The target is a DUF4398 domain-containing protein from a Gemmatimonadaceae bacterium: MPIPGLPEPSIRLALLALAAGLAACAGGNDPQKQLKTLQSWQASVSLTTDAVHRGWAPRRYGAQLRDRASAALNESRKAPPKAASPSALDELRRAERELAERIDTLGRAVAP

The starting binder is a nanobody: EVQLVESGGGLVQAGGSLRLSCVASGIPIENHAIAWYRQPPGNERDWVATIKGSILLYADSVKGRFTVSRDNAKNTLYLQMNSLEPEDTATYYCWDKETNIWGQGTLVTVSS

Structure prediction before any mutation:
Amino acid sequence: MPIPGLPEPSIRLALLALAAGLAACAGGNDPQKQLKTLQSWQASVSLTTDAVHRGWAPRRYGAQLRDRASAALNESRKAPPKAASPSALDELRRAERELAERIDTLGRAVAP
Amino acid sequence: EVQLVESGGGLVQAGGSLRLSCVASGIPIENHAIAWYRQPPGNERDWVATIKGSILLYADSVKGRFTVSRDNAKNTLYLQMNSLEPEDTATYYCWDKETNIWGQGTLVTVSS
Repeated sequence: MPIPGLPEPSIRLALLALAAGLAACAGGNDPQKQLKTLQSWQASVSLTTDAVHRGWAPRRYGAQLRDRASAALNESRKAPPKAASPSALDELRRAERELAERIDTLGRAVAP
Repeated sequence: EVQLVESGGGLVQAGGSLRLSCVASGIPIENHAIAWYRQPPGNERDWVATIKGSILLYADSVKGRFTVSRDNAKNTLYLQMNSLEPEDTATYYCWDKETNIWGQGTLVTVSS
């Protein structure tokens, strides 16, 4: 075996999402896992917005982070969790709206 | 007069490690936003990492492999580089955001 084969698609997908910061919330996911992913993006976007405003990170880094967060938001909206309670779904939709607002703010911070 | 002087660059094999130093004079680095940048041969300068107080920011390409730290008593910033790849070959600069002063750079060459 030239590479230690680890045929674990779920693990490989999670590693890709961590490395790329995209698509971690695809498909009929556990609503709590999906929520935690959105909250992690909310925090990353807010920190990045502050860093760009203060000149601690370049606008290009901020634009790249904004694009990845937008992709994650879009994937979350297309993949509602299966059999979620009404309150879990409400919480998820609120987190999506909050992330959208933070993405918009970052977009203004990185605009020329 | 504000000066930043980088050192610790050299030739290293892929997978190896190096620690770069940035010695500051004329400013107390503790309260400044100070960044590492790198310029690969024939390319533009690219952001690597920033430290401001307890805030640490890393470009995606180095996250998990590079660590920034600060020694306030020596007025020195460090960049610990692990798991080096040929793509990390560059001249590494430190930059002080508040004074817009750059160091002269230290060359890192990673061979396969």

The site centers on target W56, a loop tryptophan surrounded by binder A33 from CDR1 and T50, K52, I55 and L57 from CDR2. From the binder's framework, W47 rests against target A57, P58 and Y61, while D46 and D60 form salt bridges with target R60 and R68, respectively. Residues are numbered sequentially along each chain, not by an antibody scheme. Nothing here is measured: the structures are predicted, and each effect comes from comparing the computed interfaces.

The first mutant is L57->I, and predicted affinity falls. The leucine lies against target L47 and W56, but with isoleucine the binder cannot be placed reliably. Branching nearer the backbone may fit this hydrophobic patch poorly. The starting design remains the current lead.

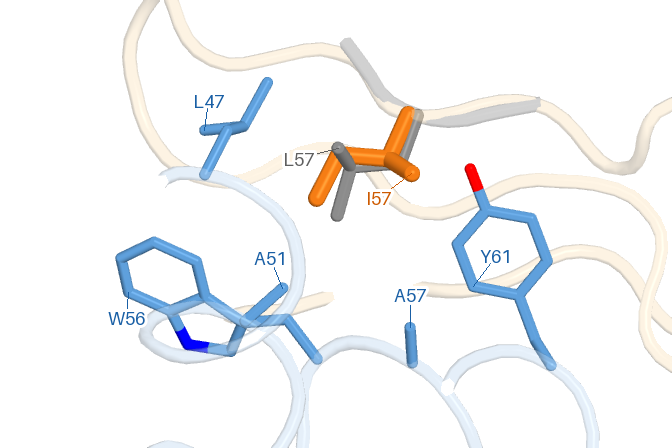
Binder L57->I near target L47, W56 and Y61, with the old side chain in gray, the new one in orange and target residues in blue. Each close-up shows one of several predicted models, with close polar atoms joined by dashes; only those that persist from model to model count as bonds in the text.

E30->R + I55->V + L57->W is predicted to be helpful and becomes the current lead. The binder shifts, and its new tryptophan reaches target A51 and Y61 as well as L47 and W56. Binder position 55 trades target W56 for L47, while position 30 in CDR1 has no consistent contact in either form. The broad indole ring plausibly covers the patch better, though this mutant alone cannot assign the credit.

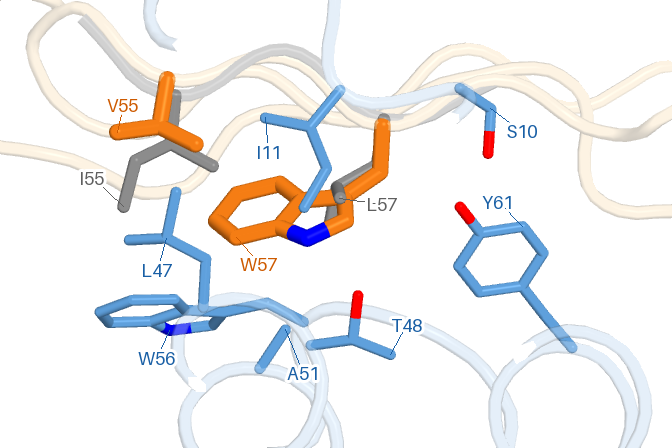
Binder L57->W + I55->V with target L47, A51, W56 and Y61.

With A33->G + V55->I + L56->F, predicted affinity falls sharply and the binding mode becomes uncertain. Glycine removes the methyl group that meets target W56. The other substitutions add bulk where the binder touches target L47 and grazes I11, so lost packing and crowding are both possible causes.

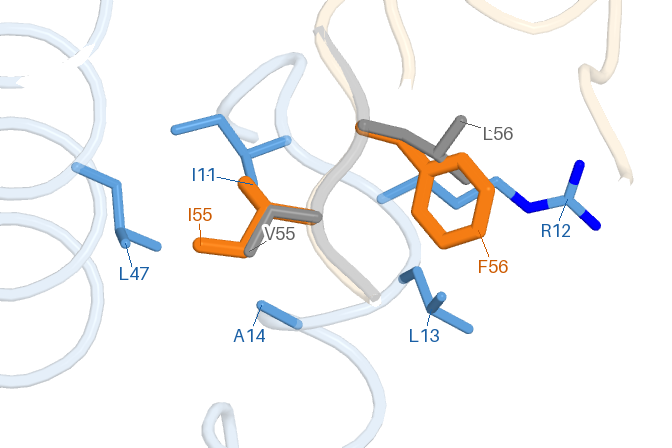
Binder L56->F + V55->I beside target I11, R12 and L47.

The calculation strongly disfavors K52->R + L56->A + W57->Y, finding no dependable arrangement of the two chains. Binder K52 and W57 both contact target W56 in the current lead. Their replacements keep the positive charge and the aromatic character, but perhaps not the necessary shape.

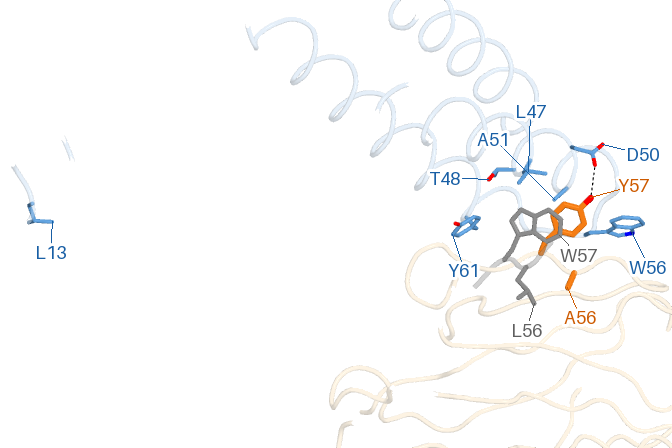
Binder W57->Y + L56->A with target L13, L47, W56 and Y61.

Y58->V is expected to enhance affinity, and it joins the current lead. Tyrosine and valine alike only brush target Y61 from this CDR2 position, so direct contacts do not explain the gain. The binder does move, and the smaller side chain may let it settle more comfortably.

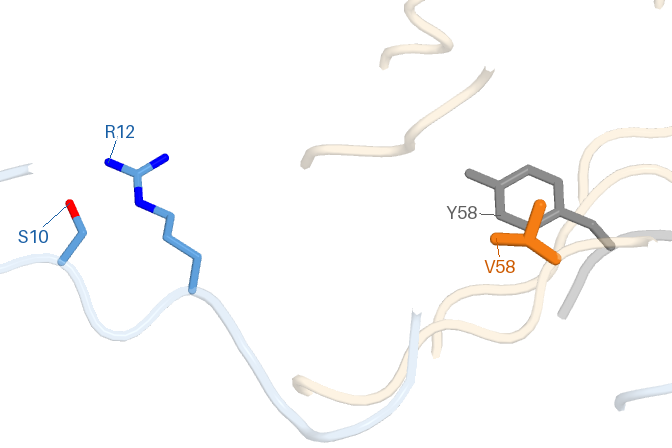
Binder Y58->V with target S10 and R12.

For T50->W + V55->K + K97->W, the predicted effect is strongly negative. In the current lead, binder T50 hydrogen-bonds to the backbone of target W56, V55 touches target L47, and K97 in CDR3 lies against target G55 and W56. Two large rings and a charge beside a leucine are probably hard to accommodate, and no convincing complex emerges.

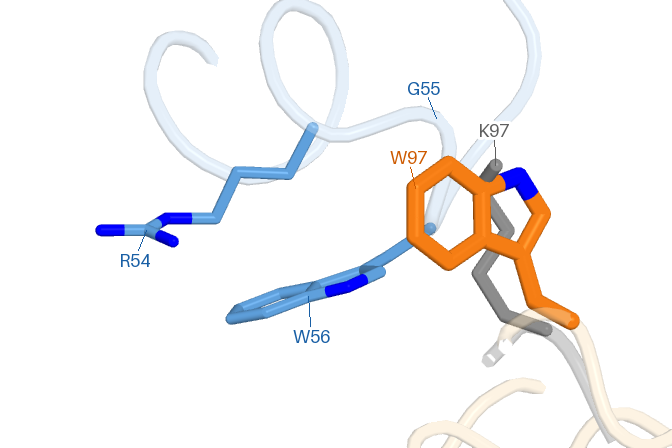
Binder K97->W next to target R54, G55 and W56.

W57->L alone is expected to reduce affinity greatly. Restoring the original leucine removes the ring that spans target L47, A51, W56 and Y61, and leaves the binder's placement in doubt. This isolates the tryptophan and supports the idea that it contributes to the earlier gain.

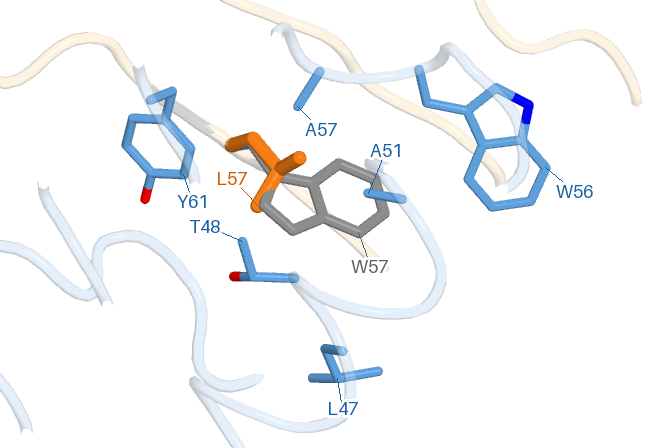
Binder W57->L among target L47, A51, W56 and Y61.

S54->A + W57->L + T99->S is predicted to be very harmful, again without a reliable binding mode. Binder S54 only skims target R12, and T99 has no regular partner on the target. Losing the tryptophan is probably enough to account for the result.

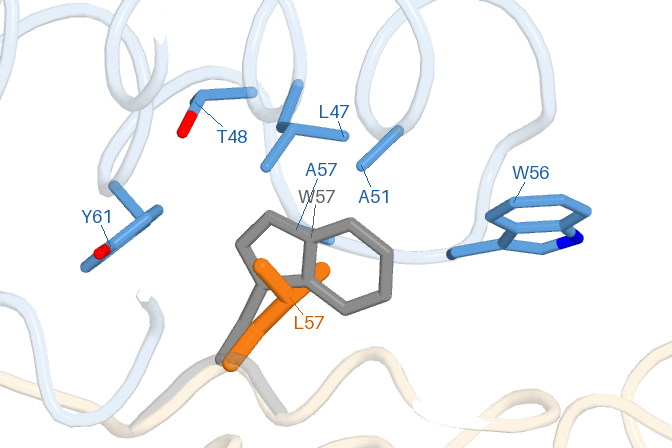
Binder W57->L, one of this mutant's substitutions, with target L47, A51, W56 and Y61.

P28->T + V58->Y + N100->D makes predicted affinity fall steeply, and the complex becomes poorly defined. Neither binder P28 in CDR1 nor N100 in CDR3 consistently touches the target, so contacts offer little explanation. The mutant undoes the favored valine at position 58, and the other substitutions may alter loop shape.

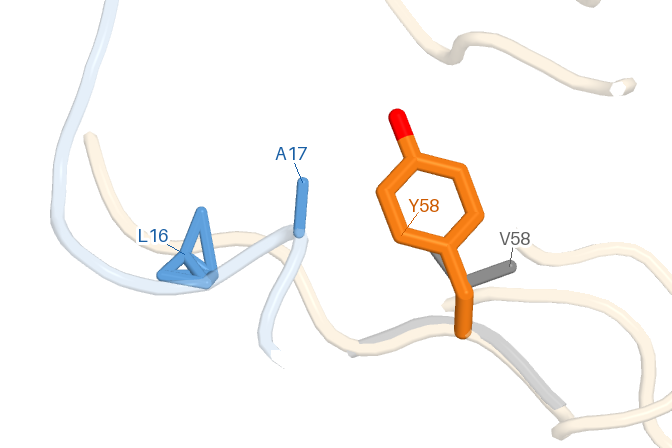
Binder V58->Y with target L16 and A17.

The single substitution K52->S is heavily disfavored by the calculation. The lysine rests against target W56, and its long hydrocarbon stem and positive tip are both good partners for an aromatic ring. Serine offers neither, and the mutant has no trustworthy position on the target.

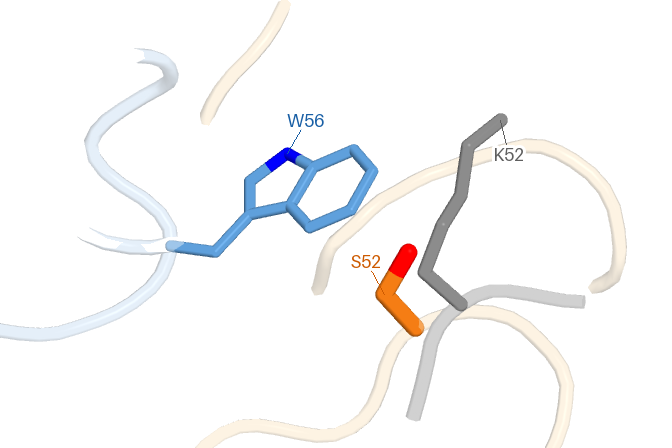
Binder K52->S beside target W56.

At the same position, K52->Y has a large negative predicted effect. Tyrosine could in principle stack with target W56, yet no clear binding mode appears. Since both a small residue and an aromatic one fare badly, lysine's flexible reach or its charge seems to matter.

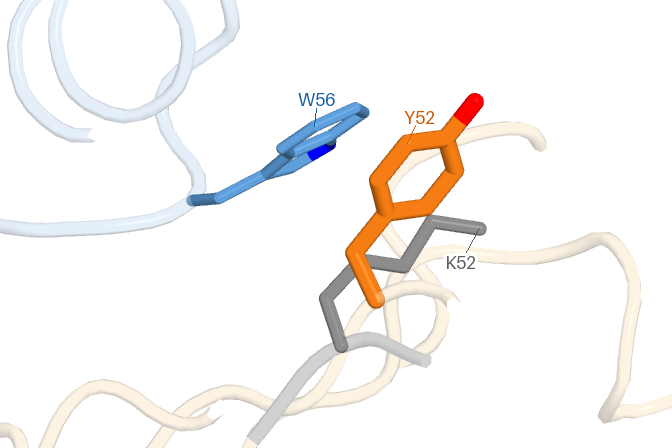
Binder K52->Y beside target W56.

Predicted affinity falls a long way with T50->P, and the fit becomes uncertain. The threonine both nestles against target W56 and hydrogen-bonds to its backbone. Proline has no hydroxyl or backbone NH to offer, and it may also distort the strand leading into the binder's CDR2 loop.

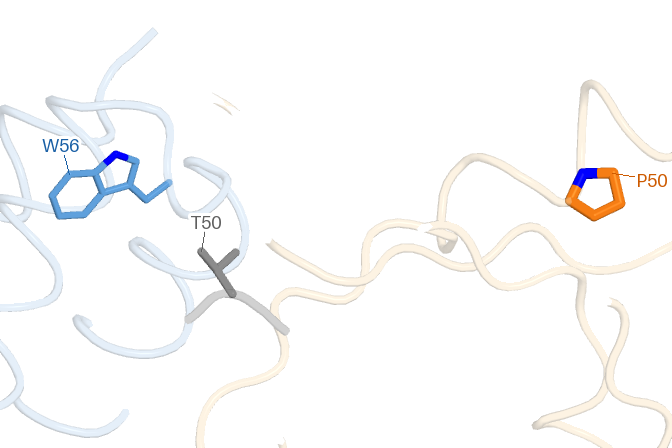
Binder T50->P near target W56.

K97->F is predicted to be highly harmful. Replacing the lysine that lies along target G55 and W56 leaves no dependable complex. As with the mutant carrying tryptophan here, a rigid, uncharged ring may suit this edge of the target loop less well than a flexible, polar-tipped chain.

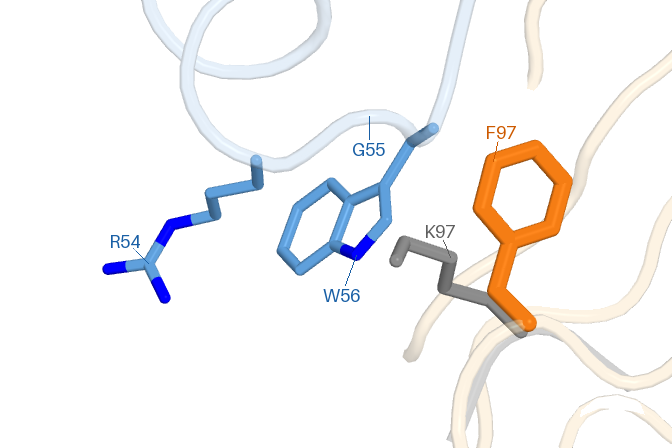
Binder K97->F with target R54, G55 and W56.

With W95->Q + T99->S, both in CDR3, predicted affinity rises, and this mutant becomes the current lead. Neither new residue makes a lasting target contact, and the faint touch of binder W95 on target G55 disappears. The binder shifts, however, and its K97 now hydrogen-bonds to the backbone of target G55 instead of simply leaning on it. The benefit may therefore be indirect, and the two substitutions' contributions cannot be separated.

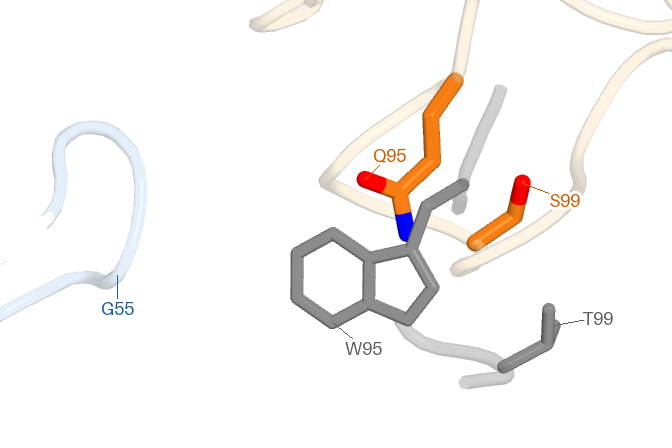
Binder W95->Q + T99->S with target G55.

The calculation disfavors I51->L + W57->F. Binder position 51 has no consistent target contact before or after. In a shifted complex, phenylalanine still meets target L47, A51 and Y61, but it loses target W56 and the hydrogen bond that the current lead's tryptophan makes to target T48. A smaller ring without an NH seems to do only part of the job.

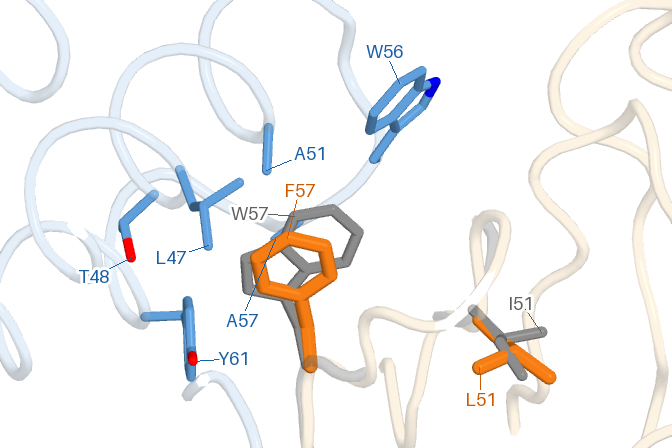
Binder W57->F + I51->L with target L47, T48, A51, W56 and Y61.

L56->S + W57->I + E98->G is expected to reduce affinity severely, with no reliable placement of the binder. Binder L56 and E98 make only glancing contact with target L18 and W56, respectively. The likeliest cause is again the loss of the indole's packing and hydrogen bond.

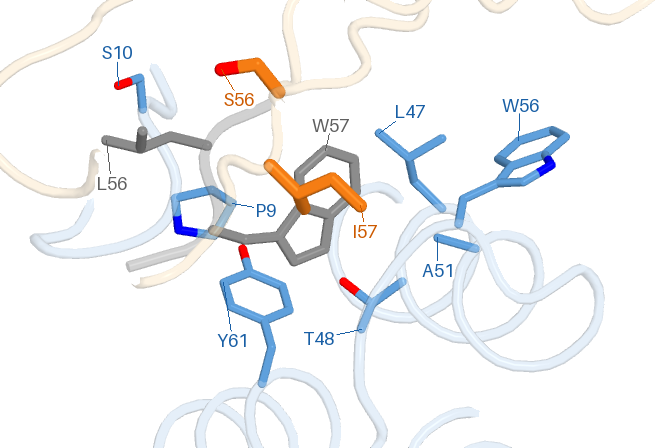
Binder W57->I + L56->S near target L47, T48, W56 and Y61.

The predicted effect of T50->L + I51->M + S54->R is strongly negative, and the binding mode is unresolved. Of these binder positions, only 50 steadily engages the target in the current lead. Leucine lacks the hydroxyl to bond with the backbone of target W56, a possible weakness shared with tryptophan and proline at this position.

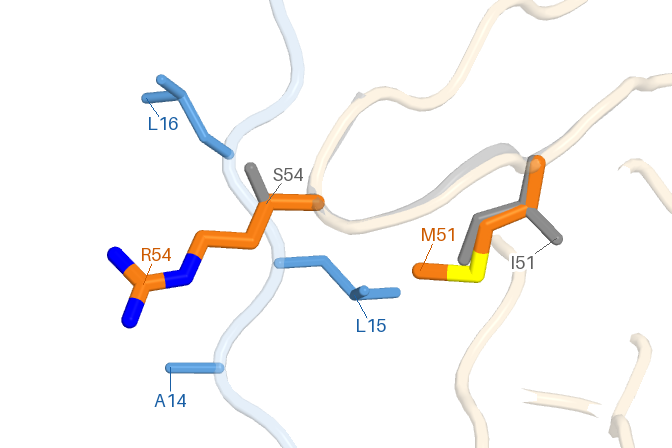
Binder S54->R + I51->M with target A14, L15 and L16.

The best design overall carries E30->R + I55->V + L57->W + Y58->V + W95->Q + T99->S. Its predicted affinity is far above that of the starting nanobody, and its interface is modelled with confidence.

Its sequence is: EVQLVESGGGLVQAGGSLRLSCVASGIPIRNHAIAWYRQPPGNERDWVATIKGSVLWVADSVKGRFTVSRDNAKNTLYLQMNSLEPEDTATYYCQDKESNIWGQGTLVTVSS

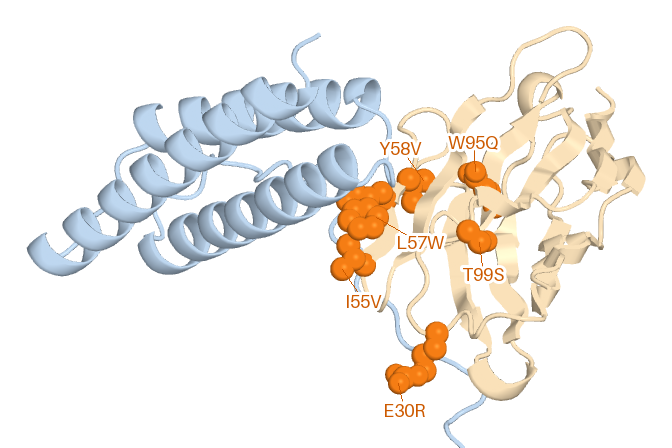
The final complex, with the target in pale blue, the binder in pale orange and the side chains that differ from the start as orange spheres.

For this target, the predictions favor a binder that encloses target W56 and covers the helical patch beside it. That means tryptophan at binder position 57, broad enough to span target L47, A51, W56 and Y61 and able to hydrogen-bond to T48. Around target W56, they favor a small hydrogen-bonding threonine at binder position 50 and long, flexible lysines at 52 and 97, the latter bonding to the backbone of target G55. Binder A33, V55 and W47 supply further nonpolar packing and D60 pairs with target R68, although none of these is tested alone.

Away from the main contacts, the predictions favor smaller residues at a few binder positions: valine at 58, and glutamine at 95 together with serine at 99. They argue against shrinking binder W57, giving up the hydroxyl of T50, shortening K52, or putting an aromatic ring in place of K52 or K97.